Substitutions in a minibinder directed at a bacterial rhodanese-like protein

The target was a bacterial rhodanese-like domain-containing protein, of which the sequence shown may be a single domain. The site comprised a largely hydrophobic loop and helix at its N terminus, together with a later loop and helix in which a phenylalanine lay among charged and polar residues.

Target sequence: MNFVKNLTLSQVNSMIETLIQEMNLDQVYQAFQTPPENTVFLDIRRPEEWAEGVIPGAETIRLNNLNQVLEKLDKSKTYIVICRSGFRSEIACQEMAEAGFKNLFNFADGMLAWYEKGYPTAQVNT

Starting sequence of the 72-residue helical minibinder: MTKQELIVEFYQILQQNVPEPKLAQVIFRHLAKIVVYDGSADKLRALVRKARDEVLESTYDMLMSAVDRFDQ

Co-folded model of the target and the binder:
Amino acid sequence: MNFVKNLTLSQVNSMIETLIQEMNLDQVYQAFQTPPENTVFLDIRRPEEWAEGVIPGAETIRLNNLNQVLEKLDKSKTYIVICRSGFRSEIACQEMAEAGFKNLFNFADGMLAWYEKGYPTAQVNT
Amino acid sequence: MTKQELIVEFYQILQQNVPEPKLAQVIFRHLAKIVVYDGSADKLRALVRKARDEVLESTYDMLMSAVDRFDQ
Repeated sequence: MNFVKNLTLSQVNSMIETLIQEMNLDQVYQAFQTPPENTVFLDIRRPEEWAEGVIPGAETIRLNNLNQVLEKLDKSKTYIVICRSGFRSEIACQEMAEAGFKNLFNFADGMLAWYEKGYPTAQVNT
Repeated sequence: MTKQELIVEFYQILQQNVPEPKLAQVIFRHLAKIVVYDGSADKLRALVRKARDEVLESTYDMLMSAVDRFDQ
């Protein structure tokens, strides 16, 4: 019998459990308007995606380079991690958490939702 | 189709068709969470649409087909 066909409830529950906190569009927009102390917006998309605009003030570090620079980031800060739709930024959050970052939020709705709402954007390297 | 059968089908589709394991795991986690705690086919479709740009079109079609069969 194929092991996958017999997933237990315990296995499923373990798979859906996560330590990564999420923020929705409204929460991220509130943080943008009134930035919490010691908080960084971190955009982990590829540079060609930044050309469409980033959240103003966001730091930009593409996901493929993130592990190489984690030692240079201040682990005591809060990071709101951003990608297009929330999936890649969740991967980034997991990698940062494994490296000892404690205050991580995934922007679950991503820049898709930010653009759809028409919220402010800035150019990084035009 | 039961909730458990849907969860297994999502797992199989993603494991077999998404080559990056962390991405497959993340997408699966969100789909499974909706099935376990909500069961809304509309929320499942919304999640599959959200993942569309992260997967091949054939993978998107397989995930959506599973939701449609569950919704029957």

All structures, and all effects of substitutions on binding, were computed rather than measured. In the starting model, binder helix 1 lay against target Val4, Leu7, Val12 and Met15. Helix 2 reached from target Met15 and Ile16 to Phe87, Glu90, Ile91 and Glu95, while helix 3 met the region around Ser85 and Phe87. Each mutant was made from, and compared with, the best design so far, termed the working design. Substituted residues always belong to the binder, and their contact partners to the target.

1. Ile7 to Val in helix 1 was combined with Glu54 to Ser in helix 3. Ile7 had rested on target Val12, and Glu54 had formed a hydrogen bond with Ser85 and a salt bridge with Arg88. The mutant was predicted to be neutral and was not retained. Val7 still reached Val12, whereas Ser54 only grazed Ser85 and Phe87, suggesting that the polar contacts of Glu54 were dispensable in this background.

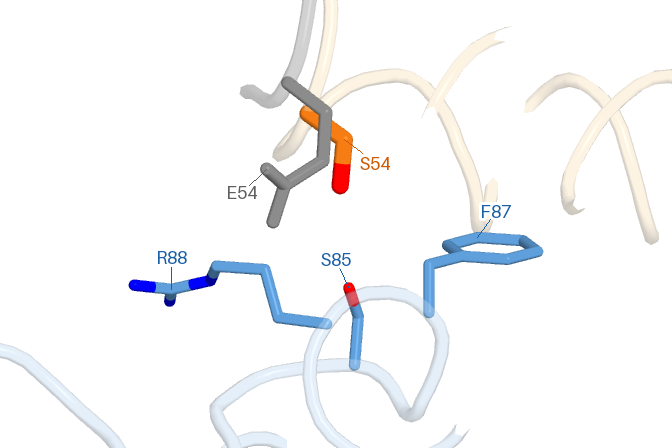
Glu54 to Ser near target Ser85, Phe87 and Arg88, with the old side chain in gray, the new one in orange and target residues in blue. In every panel, a dashed line is a polar contact in that particular model; a bond that most other predictions lack is treated as absent in the text.

2. Gln4 to His (helix 1) and Tyr37 to Glu (helix 2) replaced residues that had, respectively, hydrogen-bonded to the backbone of target Leu7 and leaned on Ile16. The predicted effect was neutral, leaving the starting design in place. His4 merely brushed Leu7 and Glu37 had no persistent partner, while binder Lys33 gained contact with target Leu19. Neither original contact appeared essential.

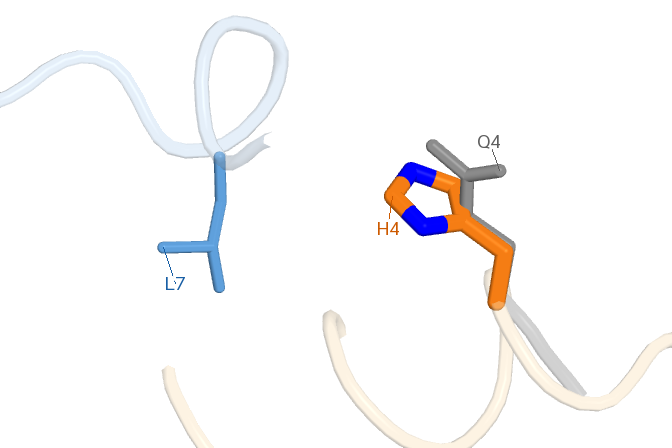
Gln4 to His beside target Leu7.

3. In helix 2, Val26 to Met accompanied Arg29 to Lys. Val26 had touched target Phe87 and Glu90, while Arg29 had bonded to the Met15 backbone, lain against Ile16 and formed a salt bridge with Glu90. The pair was predicted to be deleterious and was discarded. Met26 contacted Glu90 and Ile91, and Lys29 met Met15 and Leu19 and hydrogen-bonded to Thr18. Binder Lys50 also lost its hold on Phe87 and the Ser85 backbone. Reduced coverage of Phe87 or loss of the salt bridge may have been responsible.

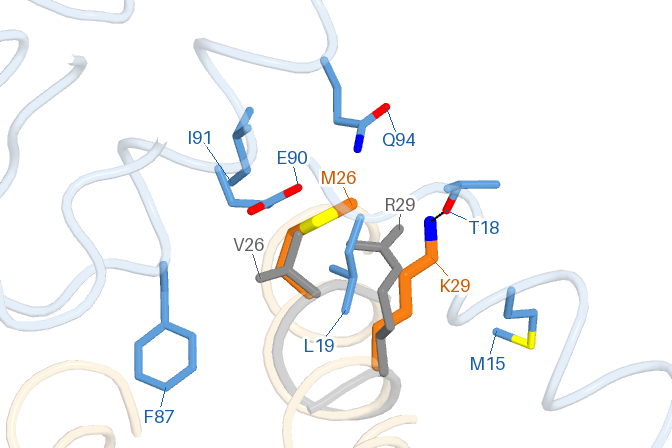
Arg29 to Lys and Val26 to Met among target Met15, Thr18, Leu19, Phe87, Glu90 and Ile91.

4. Leu23 to Glu (helix 2) was paired with Leu47 to Ile (helix 3). Leu23 had skimmed target Phe87 and Ile91, and Leu47 had packed against Phe87. Predicted to be deleterious, this mutant was dropped. Glu23 lay against Ile91, Ile47 scarcely reached Phe87, and binder Glu54 lost its bond to Ser85. A carboxylate beside a hydrophobic side chain and looser packing around the ring were both plausible costs.

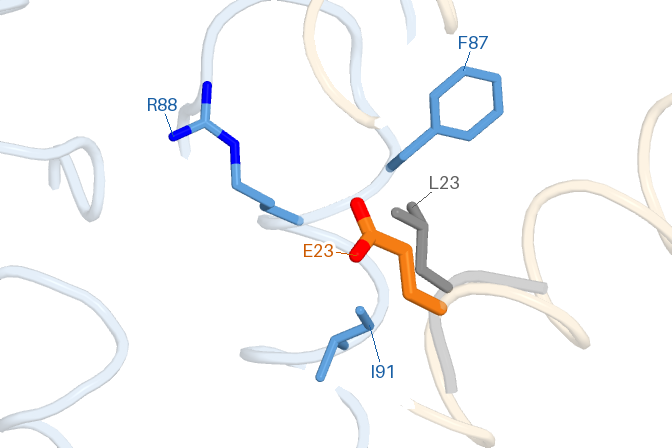
Leu23 to Glu near target Phe87, Arg88 and Ile91.

5. Lys22 to Gln and Ala32 to Leu both fell in helix 2. Lys22 had contacted target Ile91 and formed a salt bridge with Glu95, and Ala32 had lightly touched Ile16. The combination was predicted to be neutral and was not kept. Gln22 retained only Ile91, while Leu32 reached Val12 and Met15. Binder Ile7 and Tyr11 lost contact with Val12 and Leu7, respectively, so gains and losses may have cancelled.

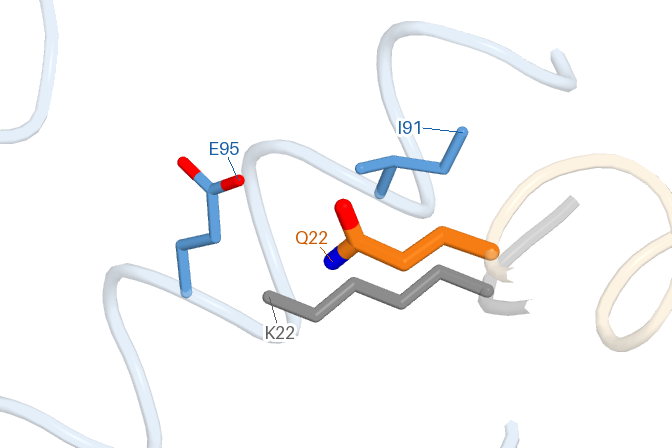
Lys22 to Gln beside target Ile91 and Glu95.

6. Val8 to Asn and Gln12 to His altered helix 1 residues that had both rested on target Val4. This mutant was predicted to be beneficial and became the working design. Asn8 lay against Asn6 and hydrogen-bonded to it and to the Leu7 backbone, while His12 stayed on Val4. Binder Phe28 gained contact with Leu7, although Tyr11 left Val4. An amide probably suited the exposed polar groups of this loop, but its contribution could not be separated from that of the histidine.

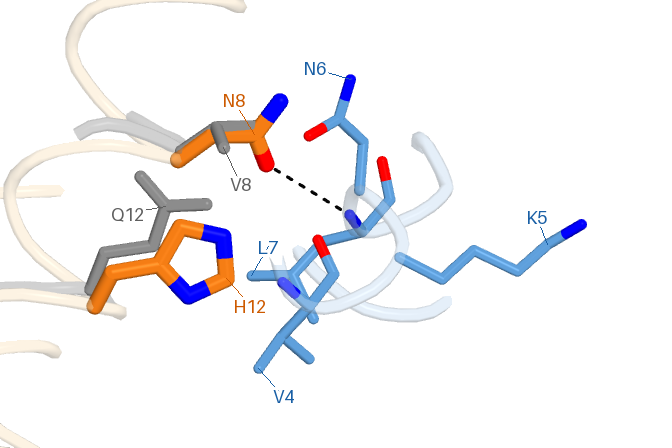
Val8 to Asn and Gln12 to His along target Val4, Lys5, Asn6 and Leu7.

7. His30 to Tyr (helix 2) was made with Ala51 to Phe (helix 3). Both original residues had contacted target Phe87, and His30 had also hydrogen-bonded to Glu90. The result was predicted to be strongly deleterious, and the mutant was rejected. The new residues preserved these contacts, and Tyr30 added a bond to Asn106, so the contacts did not explain the outcome. Crowding of larger rings around Phe87 was one possibility.

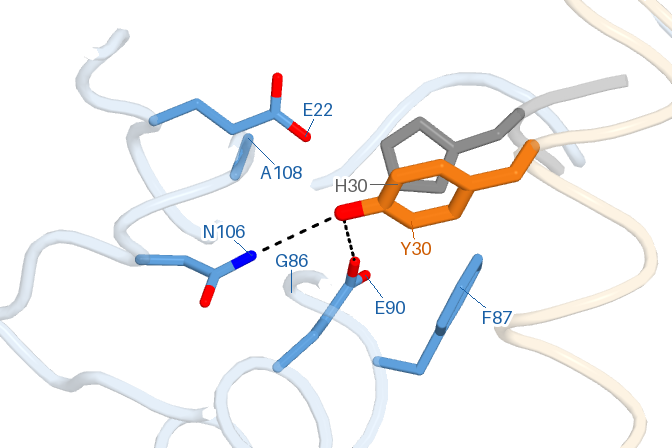
His30 to Tyr near target Phe87, Glu90 and Asn106.

8. Lys33 to Asn and Tyr37 to Arg replaced helix 2 residues that had both lain against target Ile16. These substitutions were predicted to be deleterious and were not adopted. Asn33 touched Ile16 and Leu19, but Arg37 found no lasting partner. Binder Arg29 moved from Ile16 toward Thr18, Leu19 and Gln94, while Asn8 lost its bond to Asn6 and Tyr11 left target Met15. Because losing the Tyr37 contact had been tolerated in mutant 2, this wider rearrangement seemed the likelier cause.

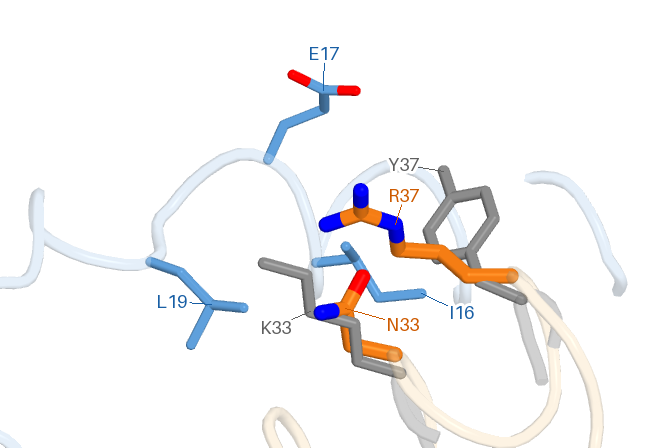
Lys33 to Asn and Tyr37 to Arg near target Ile16, Glu17 and Leu19.

9. Tyr37 to Trp was combined with Lys50 to Leu (helix 3). Tyr37 had touched target Ile16, whereas Lys50 had lain along Ser85 and Phe87 and bonded to the backbones of Ser85 and Ala108. A deleterious effect was predicted, and the working design stood. Trp37 kept Ile16, but Leu50 kept only Phe87. Leucine has no side-chain donor for backbone carbonyls, which may account for the decline, although a cost from the bulkier tryptophan was not excluded.

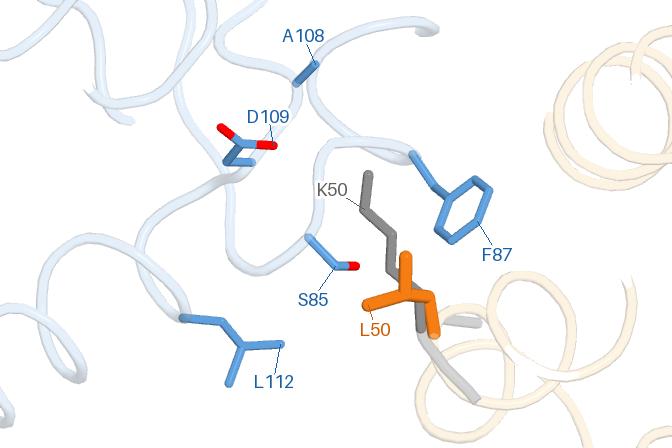
Lys50 to Leu beside target Ser85, Phe87 and Ala108.

10. His30 to Lys accompanied Glu54 to Tyr. His30 had engaged target Phe87 and Glu90, and Glu54 had rested against Arg88 in a salt bridge. The mutant was predicted to be deleterious and was set aside. Lys30 stayed on Phe87 and formed an ion pair with Glu90, while Tyr54 bonded to Ser85 and touched Phe87 and Arg88. However, binder Lys50 lost its Ser85 packing and Ala108 bond, and Asn8 its bond to Asn6. These losses may have outweighed the new interactions.

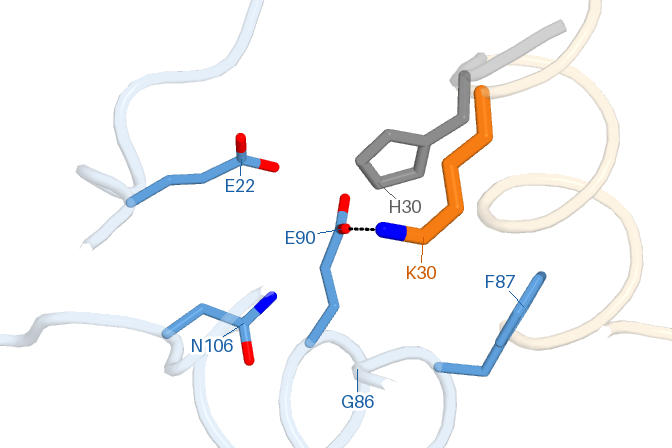
His30 to Lys near target Glu22, Phe87 and Glu90.

11. Phe28 to Asn (helix 2) was paired with Glu54 to Asp. Phe28 had packed against target Leu7 and Met15, and Glu54 had paired with Arg88. Together they were predicted to be strongly deleterious, and neither was kept. Asn28 made no stable contact, and Asp54 exchanged Arg88 for a bond to Ser85. The binder shifted on the target, with Gln4, Ile7 and Asn8 all losing interactions. Since mutant 1 had tolerated loss of the salt bridge, removal of the aromatic anchor was the more probable cause.

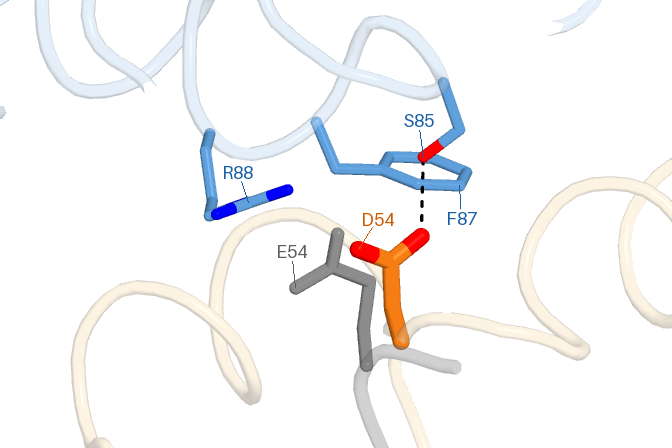
Glu54 to Asp beside target Ser85, Phe87 and Arg88.

12. Gln15 to Met (helix 1) and Gln25 to Leu (helix 2) replaced glutamines that had lacked consistent target contact. The pair was predicted to be beneficial and was carried forward. Binder Met15 settled on target Val4, and Leu25 lightly touched target Met15. Binder Tyr11 and Gln16 also reached Val4, and His12 took over from Asn8 in bonding to Asn6. Extending the nonpolar surface at the interface edge probably suited these hydrophobic target residues.

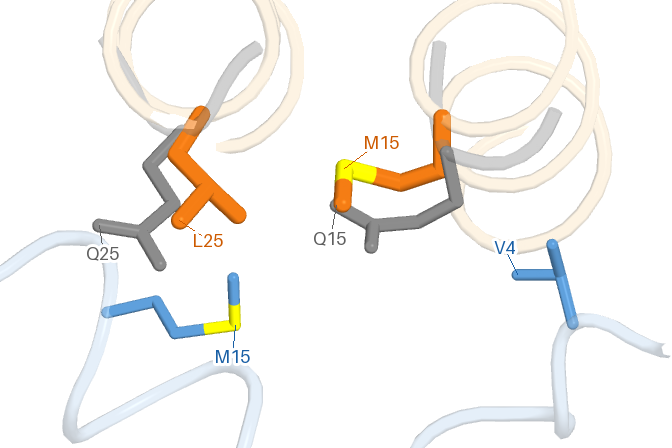
Gln15 to Met and Gln25 to Leu with target Val4 and Met15.

13. Gln4 to Leu was made with Leu47 to Phe. Gln4 had bonded to the backbone of target Leu7, and Leu47 had touched Phe87. Predicted to be beneficial, this mutant became the working design. Leu4 gave up the bond for glancing contact with Leu7, Thr8, Leu9 and Val12, and Phe47 packed against Phe87. Binder Leu23 gained contact with that ring as Val26 lost it. Aromatic packing and a better match to the nonpolar N-terminal patch could each have contributed.

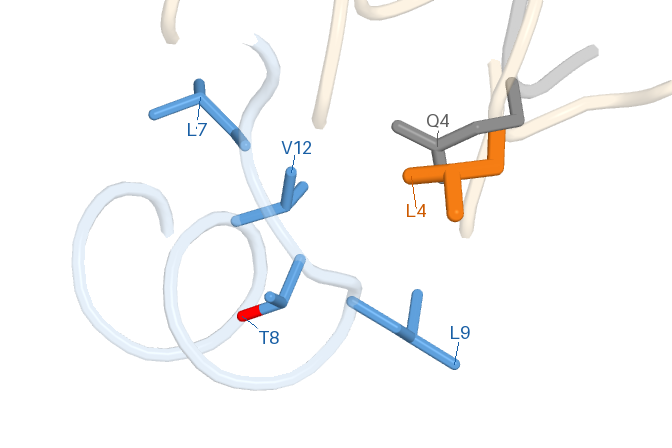
Gln4 to Leu near target Leu7, Thr8, Leu9 and Val12.

14. Pro21 to Glu (helix 2) and Arg49 to Glu (helix 3) affected residues with no regular partner on the target. They were predicted to be neutral and were not retained. Neither glutamate engaged the target, which probably explained why the added negative charge mattered little.

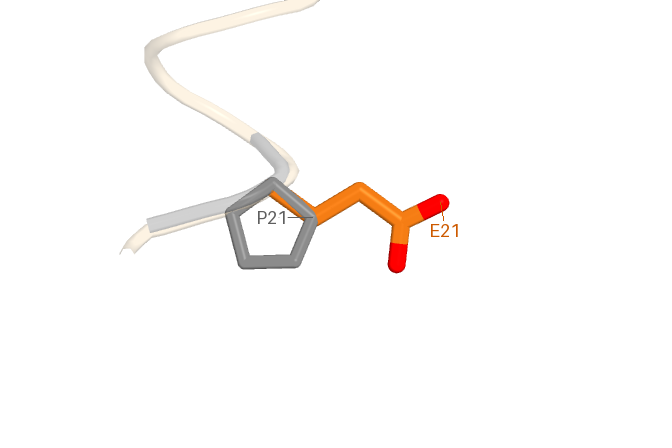
Pro21 to Glu, with no target residue close enough to be drawn.

15. Ser40 to Asp, in a binder loop, was combined with Arg49 to Glu. Neither original residue had made sustained target contact. The predicted effect was neutral, and the working design was unchanged. Both acidic replacements also stayed out of the interface, consistent with tolerant surface positions.

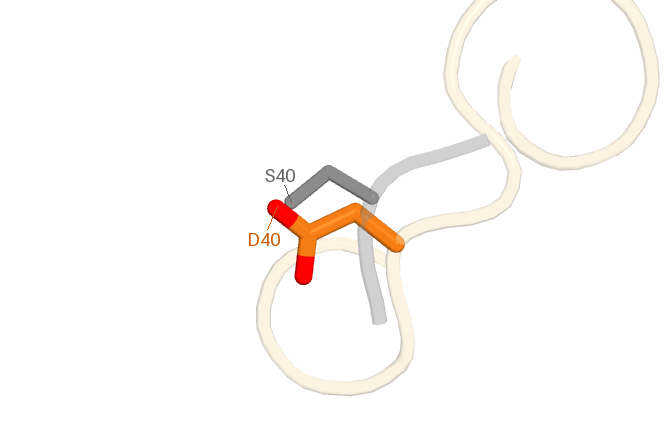
Ser40 to Asp, with no target residue within drawing range.

16. Val26 to Ala accompanied Glu54 to Leu. In the working design, Val26 had contacted target Glu90, while Glu54 had bonded to Ser85 and lain against Phe87. This combination was predicted to be strongly deleterious and was discarded. Ala26 hardly reached Glu90, Leu54 retained only Phe87, and binder Leu23 and Lys50 both came away from that ring. Loosened packing around Phe87 was a likely reason, perhaps compounded by the lost hydrogen bond.

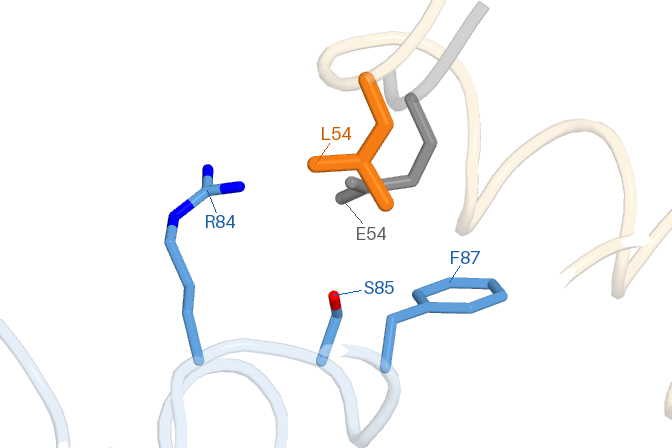
Glu54 to Leu beside target Arg84, Ser85 and Phe87.

17. Leu4 to Val and Leu25 to Phe altered leucines that had made only light contact, the first with target Leu7, Thr8, Leu9 and Val12 and the second with target Met15. The mutant was predicted to be deleterious and was dropped. Val4 no longer reached the target reliably, whereas Phe25 packed more fully on Met15. Valine may have been too short or less favorable in a helix, or the phenylalanine too bulky.

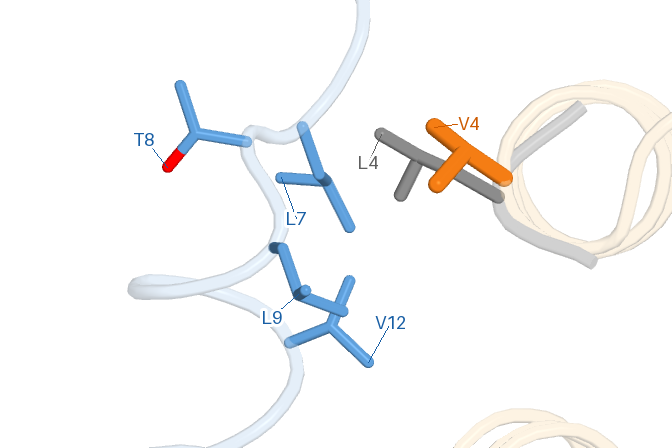
Leu4 to Val near target Leu7, Thr8, Leu9 and Val12.

18. In helix 1, Tyr11 to Thr was paired with Met15 to Tyr. Tyr11 had covered target Val4 and Leu7, and binder Met15 by then only grazed Val4. A deleterious effect was predicted, so neither was adopted. Thr11 kept just a faint contact with Leu7, Tyr15 met Phe3, and binder His12 lost a bond to the Val4 backbone. The new ring apparently did not replace the packing supplied by Tyr11.

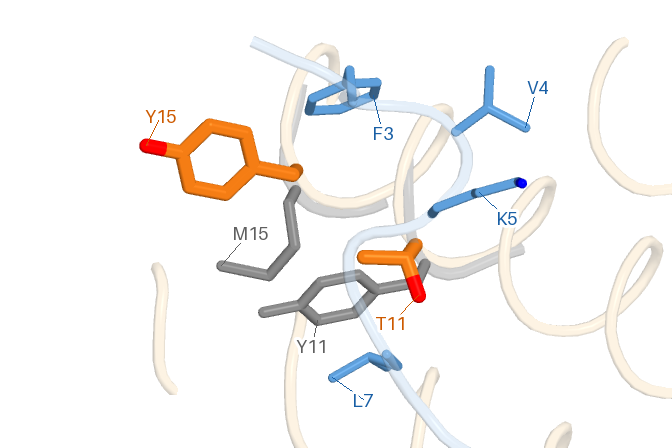
Tyr11 to Thr and Met15 to Tyr along target Phe3, Val4, Lys5 and Leu7.

19. Phe10 to Leu (helix 1) and Asp38 to Thr (helix 2) changed residues that had not steadily touched the target. The pair was predicted to be neutral and was not kept. Leu10 and Thr38 likewise lacked partners, suggesting that these positions contributed little to the interface.

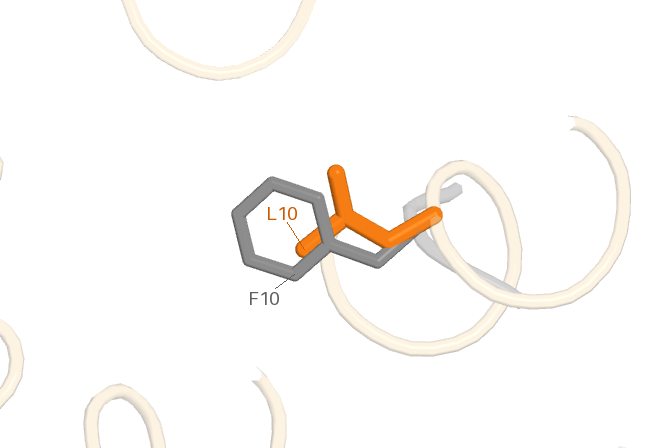
Phe10 to Leu, with no target residue near enough to be shown.

The best design overall was mutant 13, which carried Gln4 to Leu, Val8 to Asn, Gln12 to His, Gln15 to Met, Gln25 to Leu and Leu47 to Phe. Together these were predicted to be strongly beneficial relative to the start, and the interface was modelled with confidence.

Final sequence: MTKLELINEFYHILMQNVPEPKLALVIFRHLAKIVVYDGSADKLRAFVRKARDEVLESTYDMLMSAVDRFDQ

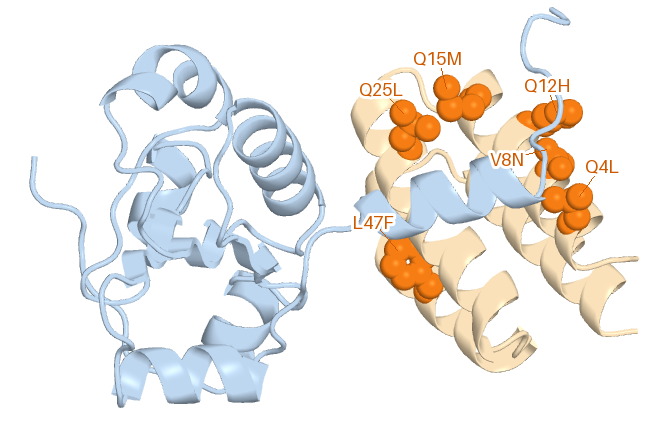
The final complex, with the target in pale blue, the binder in pale orange and side chains that differ from the start as orange spheres.

Because substitutions came in pairs, preferences at single positions remained inferences. Around target Phe87, the predictions favored a close-fitting, largely nonpolar enclosure formed by binder Leu23, Ile27, Phe47 and a small Ala51, with a medium-sized Val26 nearby. At its rim they favored hydrogen-bond donors, namely His30 for target Glu90 and Lys50 for the Ala108 backbone. Binder Glu54 bonded to target Ser85, although serine was tolerated in its place in the starting background.

On the N-terminal surface of the target, the predictions favored aromatic residues at binder positions 11 and 28, polar Asn8 and His12 to bond with the loop, and nonpolar Leu4, Met15 and Leu25 at the edges. Long side chains at binder Arg29 and Lys33 covered the stretch from target Met15 to Leu19. The predictions disfavored mutants that replaced the aromatic anchors with small polar residues, resized Val26, enlarged positions 30 and 51 together, placed an acid at position 23 or removed the Lys50 amine. Changes at positions that stayed outside the interface offered no predicted gain.